A phenylalanine on a loop marks one end of the site on this target, a bacterial four helix bundle protein. The rest of the site is largely helical and mixes aliphatic, polar and charged side chains.

The target sequence is MRSHKDLVVWQKSIDMVSEIYRLTKSYPEDQKFGLVSQMQRASVSIPANIAEGYGRHATKEYSYFLRIALGSLAELDALITISRKLSYLPVEECSKLEAQLGTIGKMFYALHKRIH

The starting design, a 73-residue minibinder, is MKIEKMSKKELDRETEKAFDKVIKKFSKSNKRDDLKIATGAYILQQDYPELVKKGASKKQMQGYLRFLRKILK

Predicted starting complex, target first:
């Protein structure tokens, strides 16, 4: 029986979590409980909700959790843009994260269409 | 006023004001990055009252206000 761990979108979102935790370590200390905590929470929400939805097997429940994951993806994208604006991340790192988010977003669209 | 001297009540009020200012300033732009900043601020603002209701620490509230004010500078 297949599990959510076979999903490429889940695997890539796990990699994104690792990158967010690594990169946010360099943020100013005064953001530890502000921007850093929100970015880390949003990043974790993506694979967590993919896994939760996949395990349900019911189409409506699966779609519900995927919508939450998609919302967290959009939130993280915006927070990366804020990070670039504040110069908390080098531009090149922001570009790489944005490309990863784009890939994940395309995979969400494809996954959503296969369920519906 | 210095952020570290604010009470929780003052932090709540000032942070909501800062959210409003960021959203207003950046939503008027035709630049994609500015619109994303406004979107991010809006998303965080929608979640913020529940965070406070559930007992957000002063350090969490201060962190929000600090980055919002930096965006506005």
């Amino acid at each position: 029986m297949r599990s959510h761990k076979d999903l490429v979108v889940w695997q890539k979102s796990i990699d994104m979590v690792s990158e967010i935790y690594r990169l946010t370590k360099s943020y100013p200390e005064d953001q530890k409980f502000g921007l850093v905590s929100q970015m880390q929470r949003a990043s974790v929400s993506i694979p967590a909700n993919i896994a939760e939805g996949y395990g349900r097997h019911a189409t409506k429940e699966y779609s519900y959790f995927l919508r939450i994951a998609l919302g967290s993806l959009a939130e993280l994208d915006a927070l990366i843009t804020i990070s670039r604006k504040l110069s908390y991340l080098p531009v090149e790192e922001c570009s790489k994260l944005e490309a990863q988010l784009g890939t994940i977003g395309k995979m969400f669209y494809a996954l959503h269409k296969r369920i519906h | 006023m210095k952020i570290e001297k604010m009470s929780k009540k003052e932090l709540d009020r000032e942070t909501e004001k800062a959210f409003d200012k960021v959203i207003k300033k950046f939503s008027k732009s035709n630049k994609r990055d500015d619109l994303k900043i406004a979107t991010g601020a809006y998303i965080l603002q929608q979640d913020y009252p529940e965070l406070v209701k559930k007992g957000a620490s002063k350090k969490q509230m201060q962190g929000y206000l600090r980055f919002l004010r930096k965006i506005l500078k």

All structures and effects described here come from computation, and none from experiment. Each variant carries mutations in the binder and is compared with the reference, the best design up to that point.

## Variant 1

What aspartate 33 to tyrosine, glycine 40 to glutamate and arginine 66 to alanine do is sharply reduce predicted binding. No reliable complex emerges. In the reference, binder Asp33 forms a salt bridge with target Arg84, Arg66 meets target Asp30, and Gly40 grazes target Ala78 and Ile82, a nonpolar patch probably ill suited to glutamate.

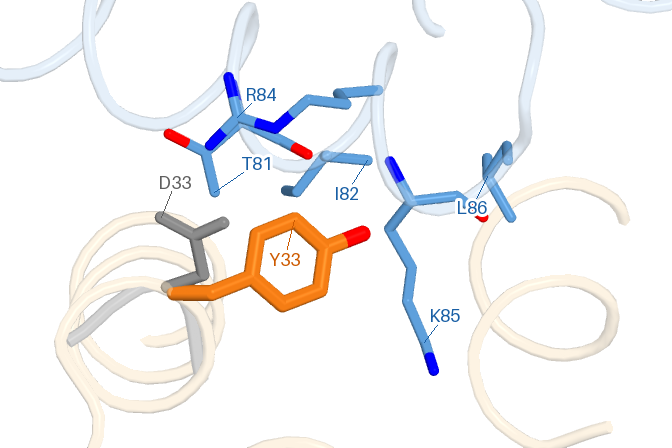
Aspartate 33 to tyrosine, overlaid on the reference pose, with the old side chain gray, the new one orange, and target residues including Thr81 and Arg84 blue. The close-ups each come from a single predicted structure, whose polar contacts are dashed; the text counts only contacts that most of the models share.

## Variant 2

Were the binder to take on lysine 21 to glutamate, proline 49 to phenylalanine and phenylalanine 67 to lysine, the expected result would be a large loss of binding. Its placement becomes uncertain. Of the replaced residues, only Phe67 has steady contacts, with target Gln31, Leu35 and Leu86, so charge beside those leucines is a plausible cause.

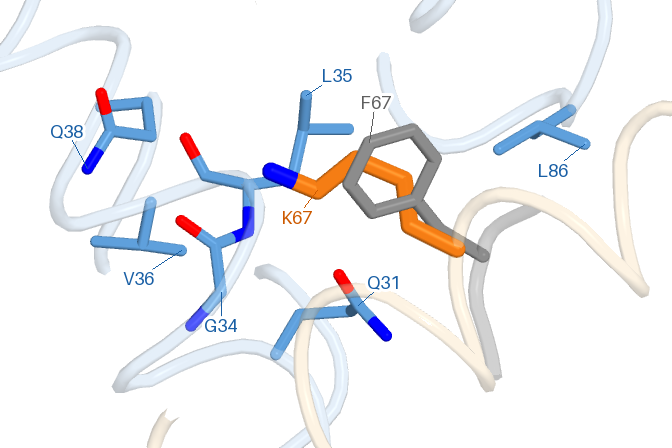
Phenylalanine 67 to lysine, overlaid on the reference pose near target Gln31, Leu35 and Leu86.

## Variant 3

As a result of alanine 41 to valine, glutamine 60 to leucine and phenylalanine 67 to glutamine, predicted affinity falls steeply. Binder Gln67 gains a hydrogen bond to target Tyr88 but leaves target Leu35, while binder Ile37 and Ile71 lose target Ile82. Positions 41 and 60 keep their partners. Lost hydrophobic packing may outweigh the gains.

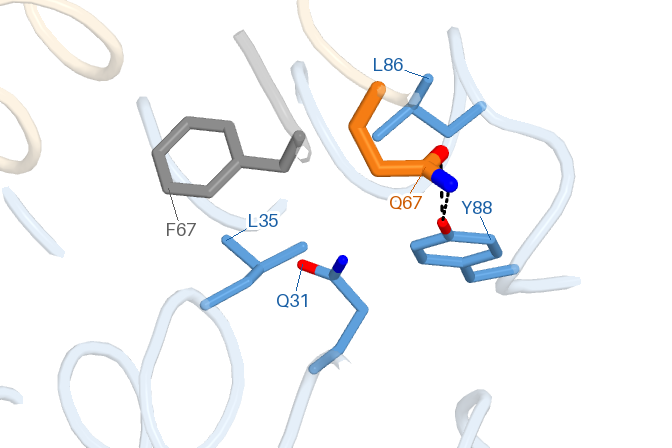
Phenylalanine 67 to glutamine, with target Gln31, Leu35, Leu86 and Tyr88.

## Variant 4

With glutamine 46 to lysine and phenylalanine 67 to leucine, the modelled interaction is strongly favoured, and this variant becomes the reference. Binder Leu67 keeps the ring's partners and adds target Tyr88. Binder Thr39 reaches target Ala78, and Asp47 trades an unfavourable approach to target Glu75 for a hydrogen bond to target Gln38. The smaller leucine may seat the binder better, although Lys46, which has no steady contact, could contribute.

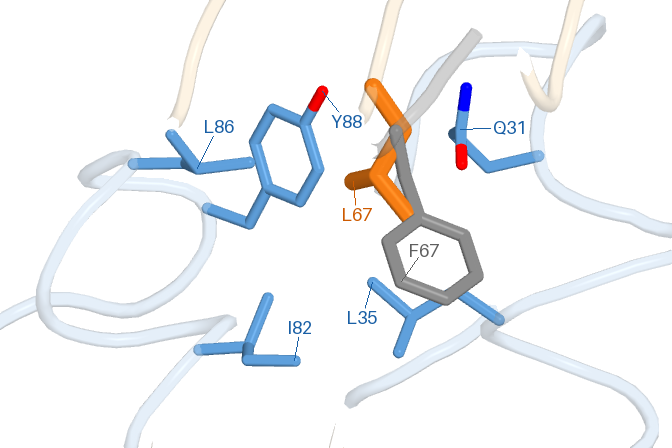
Phenylalanine 67 to leucine, among target Gln31, Leu35, Leu86 and Tyr88.

## Variant 5

Set against the reference, the variant with leucine 44 to serine and lysine 70 to valine is predicted to bind far more weakly. Binder Leu44 rests on target Gln38 and Leu79, whereas serine hydrogen bonds to target Glu75, and the binder shifts. Val70 retains target Leu86, which suggests that the missing leucine matters more.

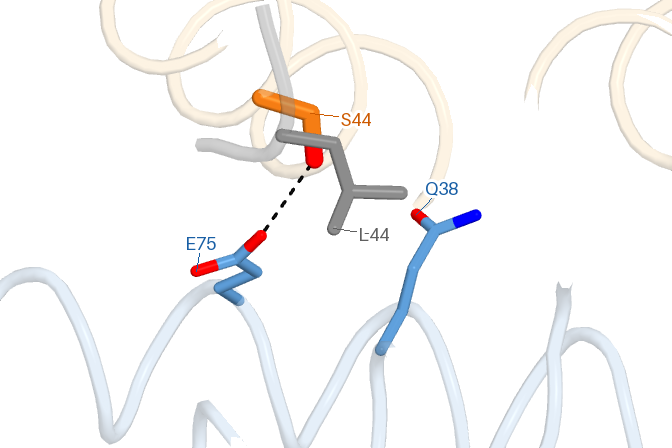
Leucine 44 to serine, with the old binder overlaid on the new pose beside target Gln38 and Glu75.

## Variant 6

Computed binding after glycine 63 to proline and isoleucine 71 to lysine is far worse than that of the reference. No dependable arrangement is found. Proline could distort the helix where binder Gly63 makes a backbone hydrogen bond to target Gln31, while lysine brings charge to where Ile71 meets target Ile82, Lys85 and Leu86.

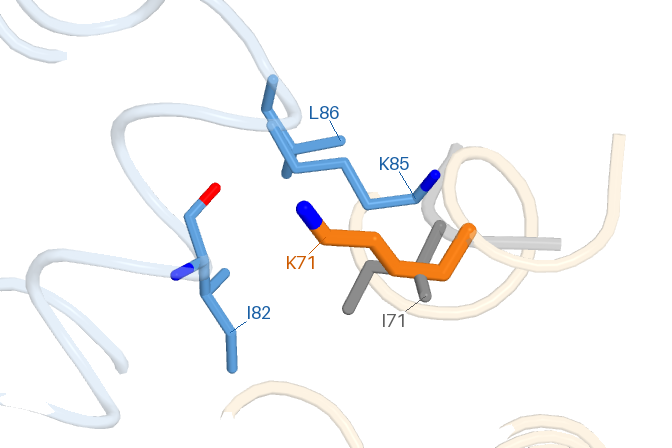
Isoleucine 71 to lysine, overlaid on the reference pose near target Ile82, Lys85 and Leu86.

## Variant 7

The net effect of glutamine 60 to tryptophan and tyrosine 64 to leucine is to reduce predicted binding greatly. Despite its size, binder Trp60 only brushes target Phe33, the loop phenylalanine against which glutamine lies. Binder position 64 loses target Gly34, and Leu44 loses target Leu79. The new shapes apparently fit the loop poorly.

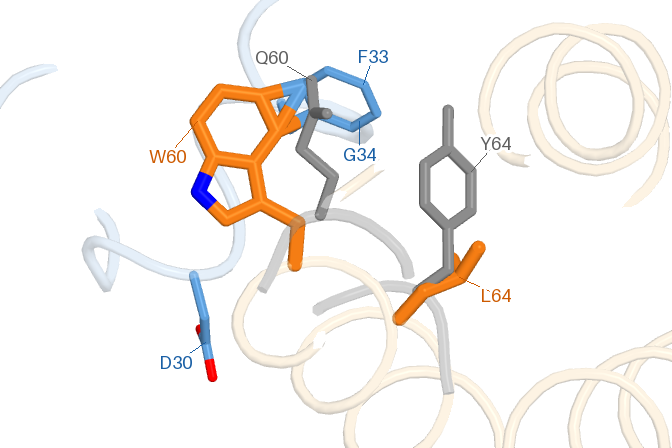
Glutamine 60 to tryptophan and tyrosine 64 to leucine, with target Asp30, Phe33 and Gly34.

## Variant 8

Were the binder to adopt phenylalanine 26 to tryptophan, glutamine 60 to isoleucine and isoleucine 71 to glutamate, a severe loss of binding would be expected. The new contacts are uncertain. Binder Phe26 and Gln60 ordinarily meet target Lys85 and Phe33, respectively, but the likeliest problem is again charge at position 71, facing hydrophobic surface.

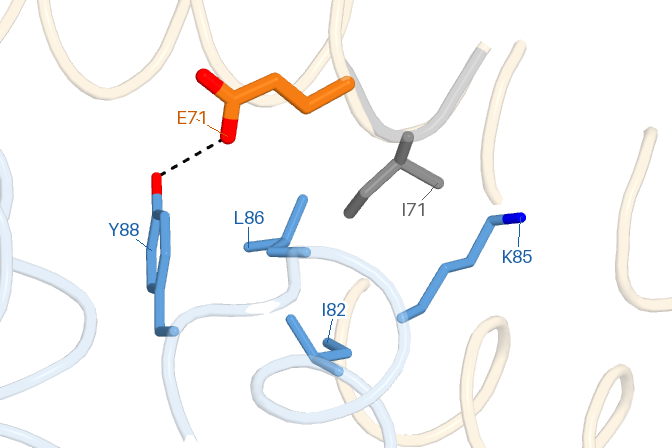
Isoleucine 71 to glutamate, with target Ile82, Lys85 and Leu86.

## Variant 9

As a result of lysine 36 to arginine and aspartate 47 to tyrosine, computed affinity decreases. Binder Arg36 preserves the salt bridge to target Asp77. Tyr47 lies against target Gln38 and Arg41 but lacks aspartate's hydrogen bond to that glutamine, which may be a poor exchange.

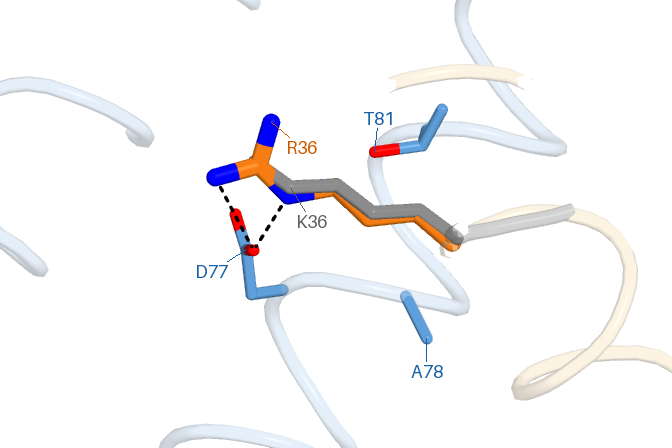
Lysine 36 to arginine, with target Asp77, Ala78 and Thr81.

## Variant 10

With aspartate 33 to leucine, isoleucine 37 to leucine and isoleucine 71 to valine, the predicted interaction is disfavoured. Binder Leu37 keeps its partners, but Leu33 cannot pair with target Arg84, the shorter Val71 misses target Ile82, and Phe26 leaves target Lys85. Any of these losses could contribute.

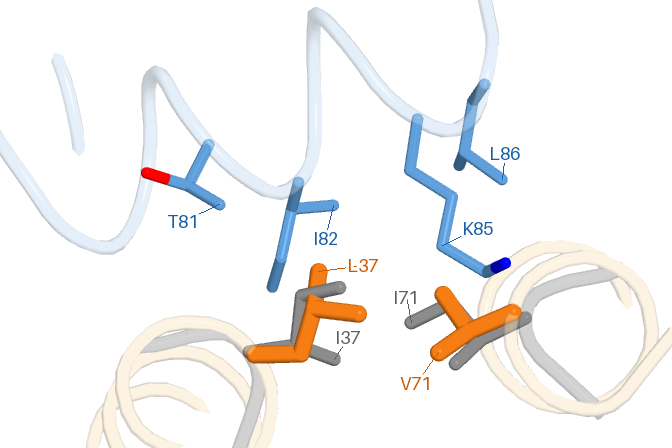
Isoleucine 37 to leucine and isoleucine 71 to valine, with target Thr81, Ile82, Lys85 and Leu86.

## Variant 11

Compared with the reference, the variant with lysine 21 to glutamate and glycine 40 to alanine is modelled as binding more weakly. Position 21 has no steady contact either way. Binder Ala40 presses on target Ala78, Leu79 and Ile82, which glycine only skims, while Ile71 loses target Lys85. The added methyl group may wedge the helices apart.

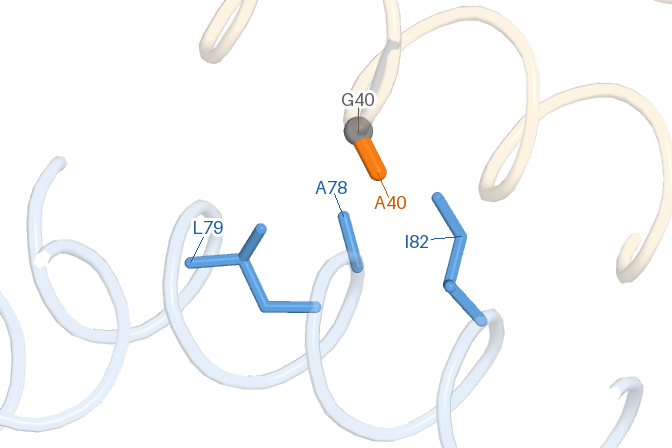
Glycine 40 to alanine, with target Ala78, Leu79 and Ile82.

## Variant 12

Predicted binding after aspartate 47 to alanine, tyrosine 64 to phenylalanine and leucine 67 to asparagine is on par with that of the reference, which is retained. Binder Asn67 gives up target Leu35 but hydrogen bonds to target Gln31 and Tyr88. Ala47 touches target Gln38 without a hydrogen bond, Phe64 keeps target Gly34, and Ile71 loses some packing. Gains and losses seem to cancel.

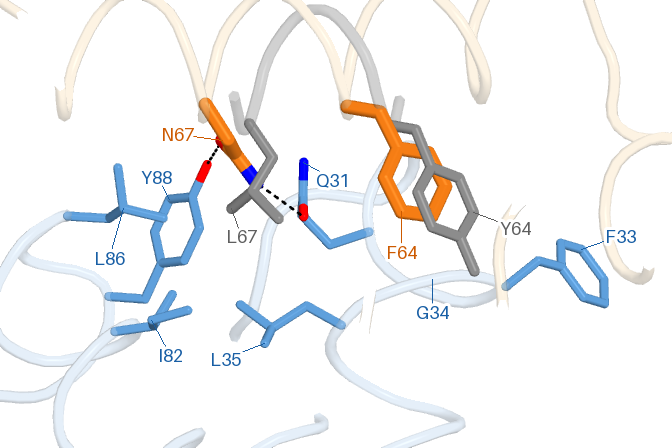
Leucine 67 to asparagine and tyrosine 64 to phenylalanine, with target Gln31, Gly34, Leu35 and Tyr88.

## Variant 13

What lysine 28 to arginine, tyrosine 42 to lysine and tyrosine 64 to phenylalanine do is boost predicted binding, and all three pass into the new reference. Binder Phe64 lies on target Gly34 as tyrosine does, suggesting that the hydroxyl is dispensable, and Ile43 gains target Leu79. Positions 28 and 42 have no steady partners, and the contacts do not reveal which mutation helps.

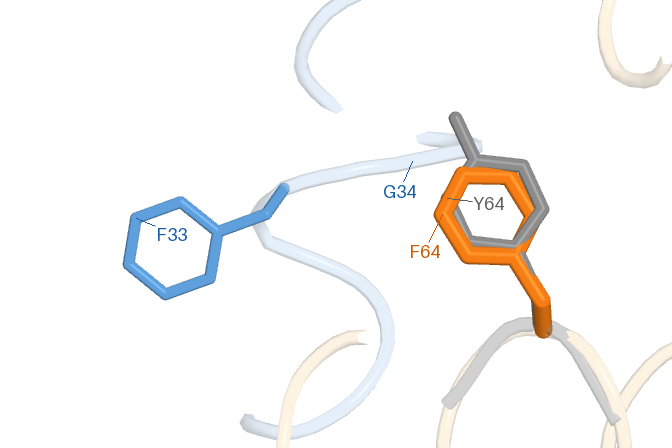
Tyrosine 64 to phenylalanine, with target Phe33 and Gly34.

## Variant 14

Were the binder to acquire threonine 39 to leucine and leucine 67 to arginine, the predicted loss of binding would be large. Binder Leu39 still meets target Ala78, but Arg67 loses target Leu35. The hydrogen bond from binder Gly63 to target Gln31 and the salt bridge from Arg66 to target Asp30 also disappear, suggesting that a long, charged side chain unsettles the binder's third helix.

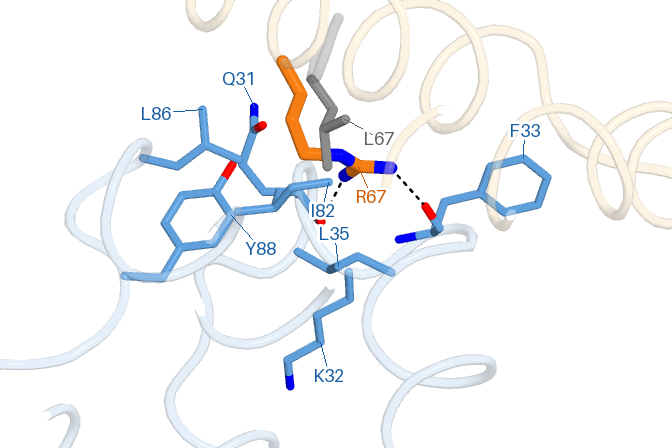
Leucine 67 to arginine, with target Gln31, Leu35, Leu86 and Tyr88.

## Variant 15

Following lysine 36 to arginine, isoleucine 37 to leucine and leucine 44 to alanine, modelled affinity drops sharply. Binder Arg36 keeps target Asp77 but approaches the like charge of target Arg84, while Leu37 keeps its partners and adds target Thr81. Ala44 loses target Gln38 and Leu79, and the binder shifts, as it does with serine there. Leu44 therefore appears to be an anchor.

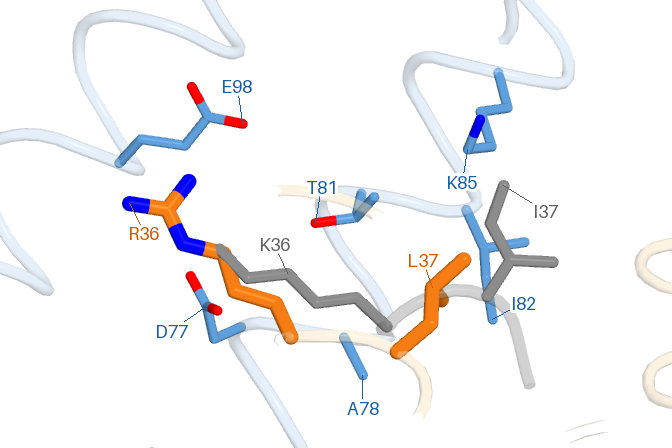
Lysine 36 to arginine and isoleucine 37 to leucine, with target Asp77, Thr81, Ile82 and Lys85.

## Variant 16

With isoleucine 37 to glutamate, alanine 41 to valine and glycine 63 to leucine, the computed interaction is heavily disfavoured. No credible complex results. Glutamate puts charge where binder Ile37 covers target Ile82, while added bulk at positions 41 and 63 may crowd target Ile82 and Gln31, respectively.

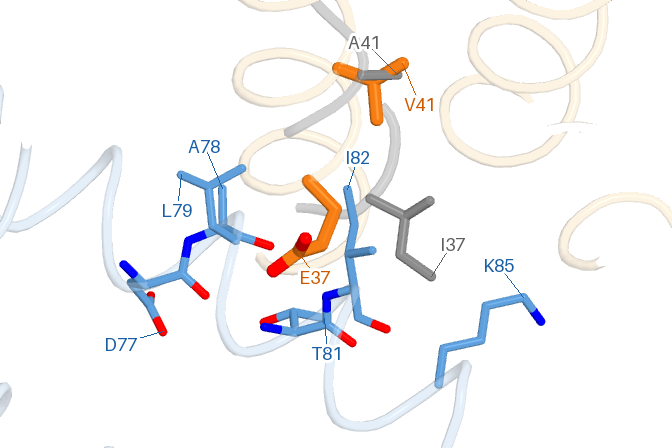
Isoleucine 37 to glutamate and alanine 41 to valine, overlaid on the reference pose near target Thr81, Ile82 and Lys85.

## Variant 17

Against the reference, the variant with lysine 36 to methionine, lysine 59 to arginine and isoleucine 71 to asparagine is expected to bind much more weakly. Binder Met36 forfeits the salt bridge to target Asp77, although binder Arg32 supplies another, and position 59 remains peripheral. Asn71 loses target Ile82 and Leu86, probably the greater cost.

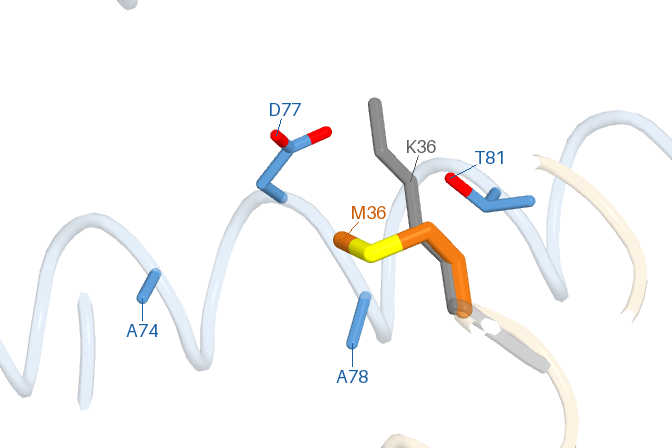
Lysine 36 to methionine, with target Asp77, Ala78 and Thr81.

## What the target asks of a binder

The best design is variant 13, with predicted binding far better than that of the start. It combines lysine 28 to arginine, tyrosine 42 to lysine, glutamine 46 to lysine, tyrosine 64 to phenylalanine and phenylalanine 67 to leucine.

Its sequence is MKIEKMSKKELDRETEKAFDKVIKKFSRSNKRDDLKIATGAKILQKDYPELVKKGASKKQMQGFLRLLRKILK

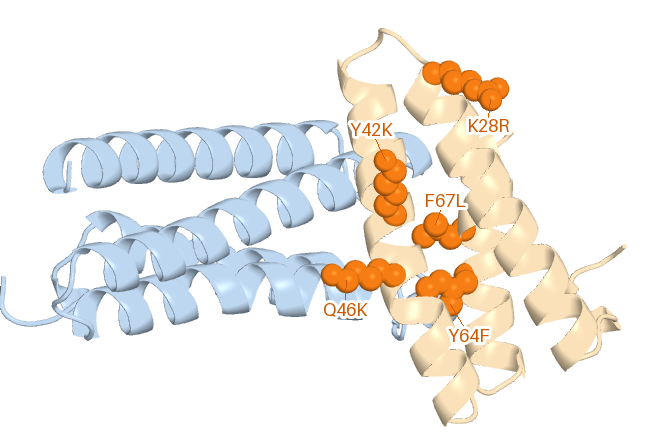
The final complex, with the target pale blue, the binder pale orange and side chains that differ from the start as orange spheres.

Because the mutations come in groups, preferences at single positions are inferences. The predictions favour an aliphatic core on the binder's second and third helices: Ile37 and Ile71 against target Ile82, Leu44 against target Gln38 and Leu79, and Leu67 against target Leu35 and Leu86. Position 67 seems to suit a compact, uncharged residue, with hydrogen-bonding asparagine tolerated in one combination.

Around this core, they favour glycine at binder positions 40 and 63, Gln60 beside target Phe33, and an aromatic ring at 64 over target Gly34. Binder Asp33, Lys36 and Arg66 supply complementary charges for target Arg84, Asp77 and Asp30, respectively. The changes to avoid, by these predictions, are charge at 37, 67 or 71, a shortened or polar side chain at 44 or 71, and added bulk at either glycine.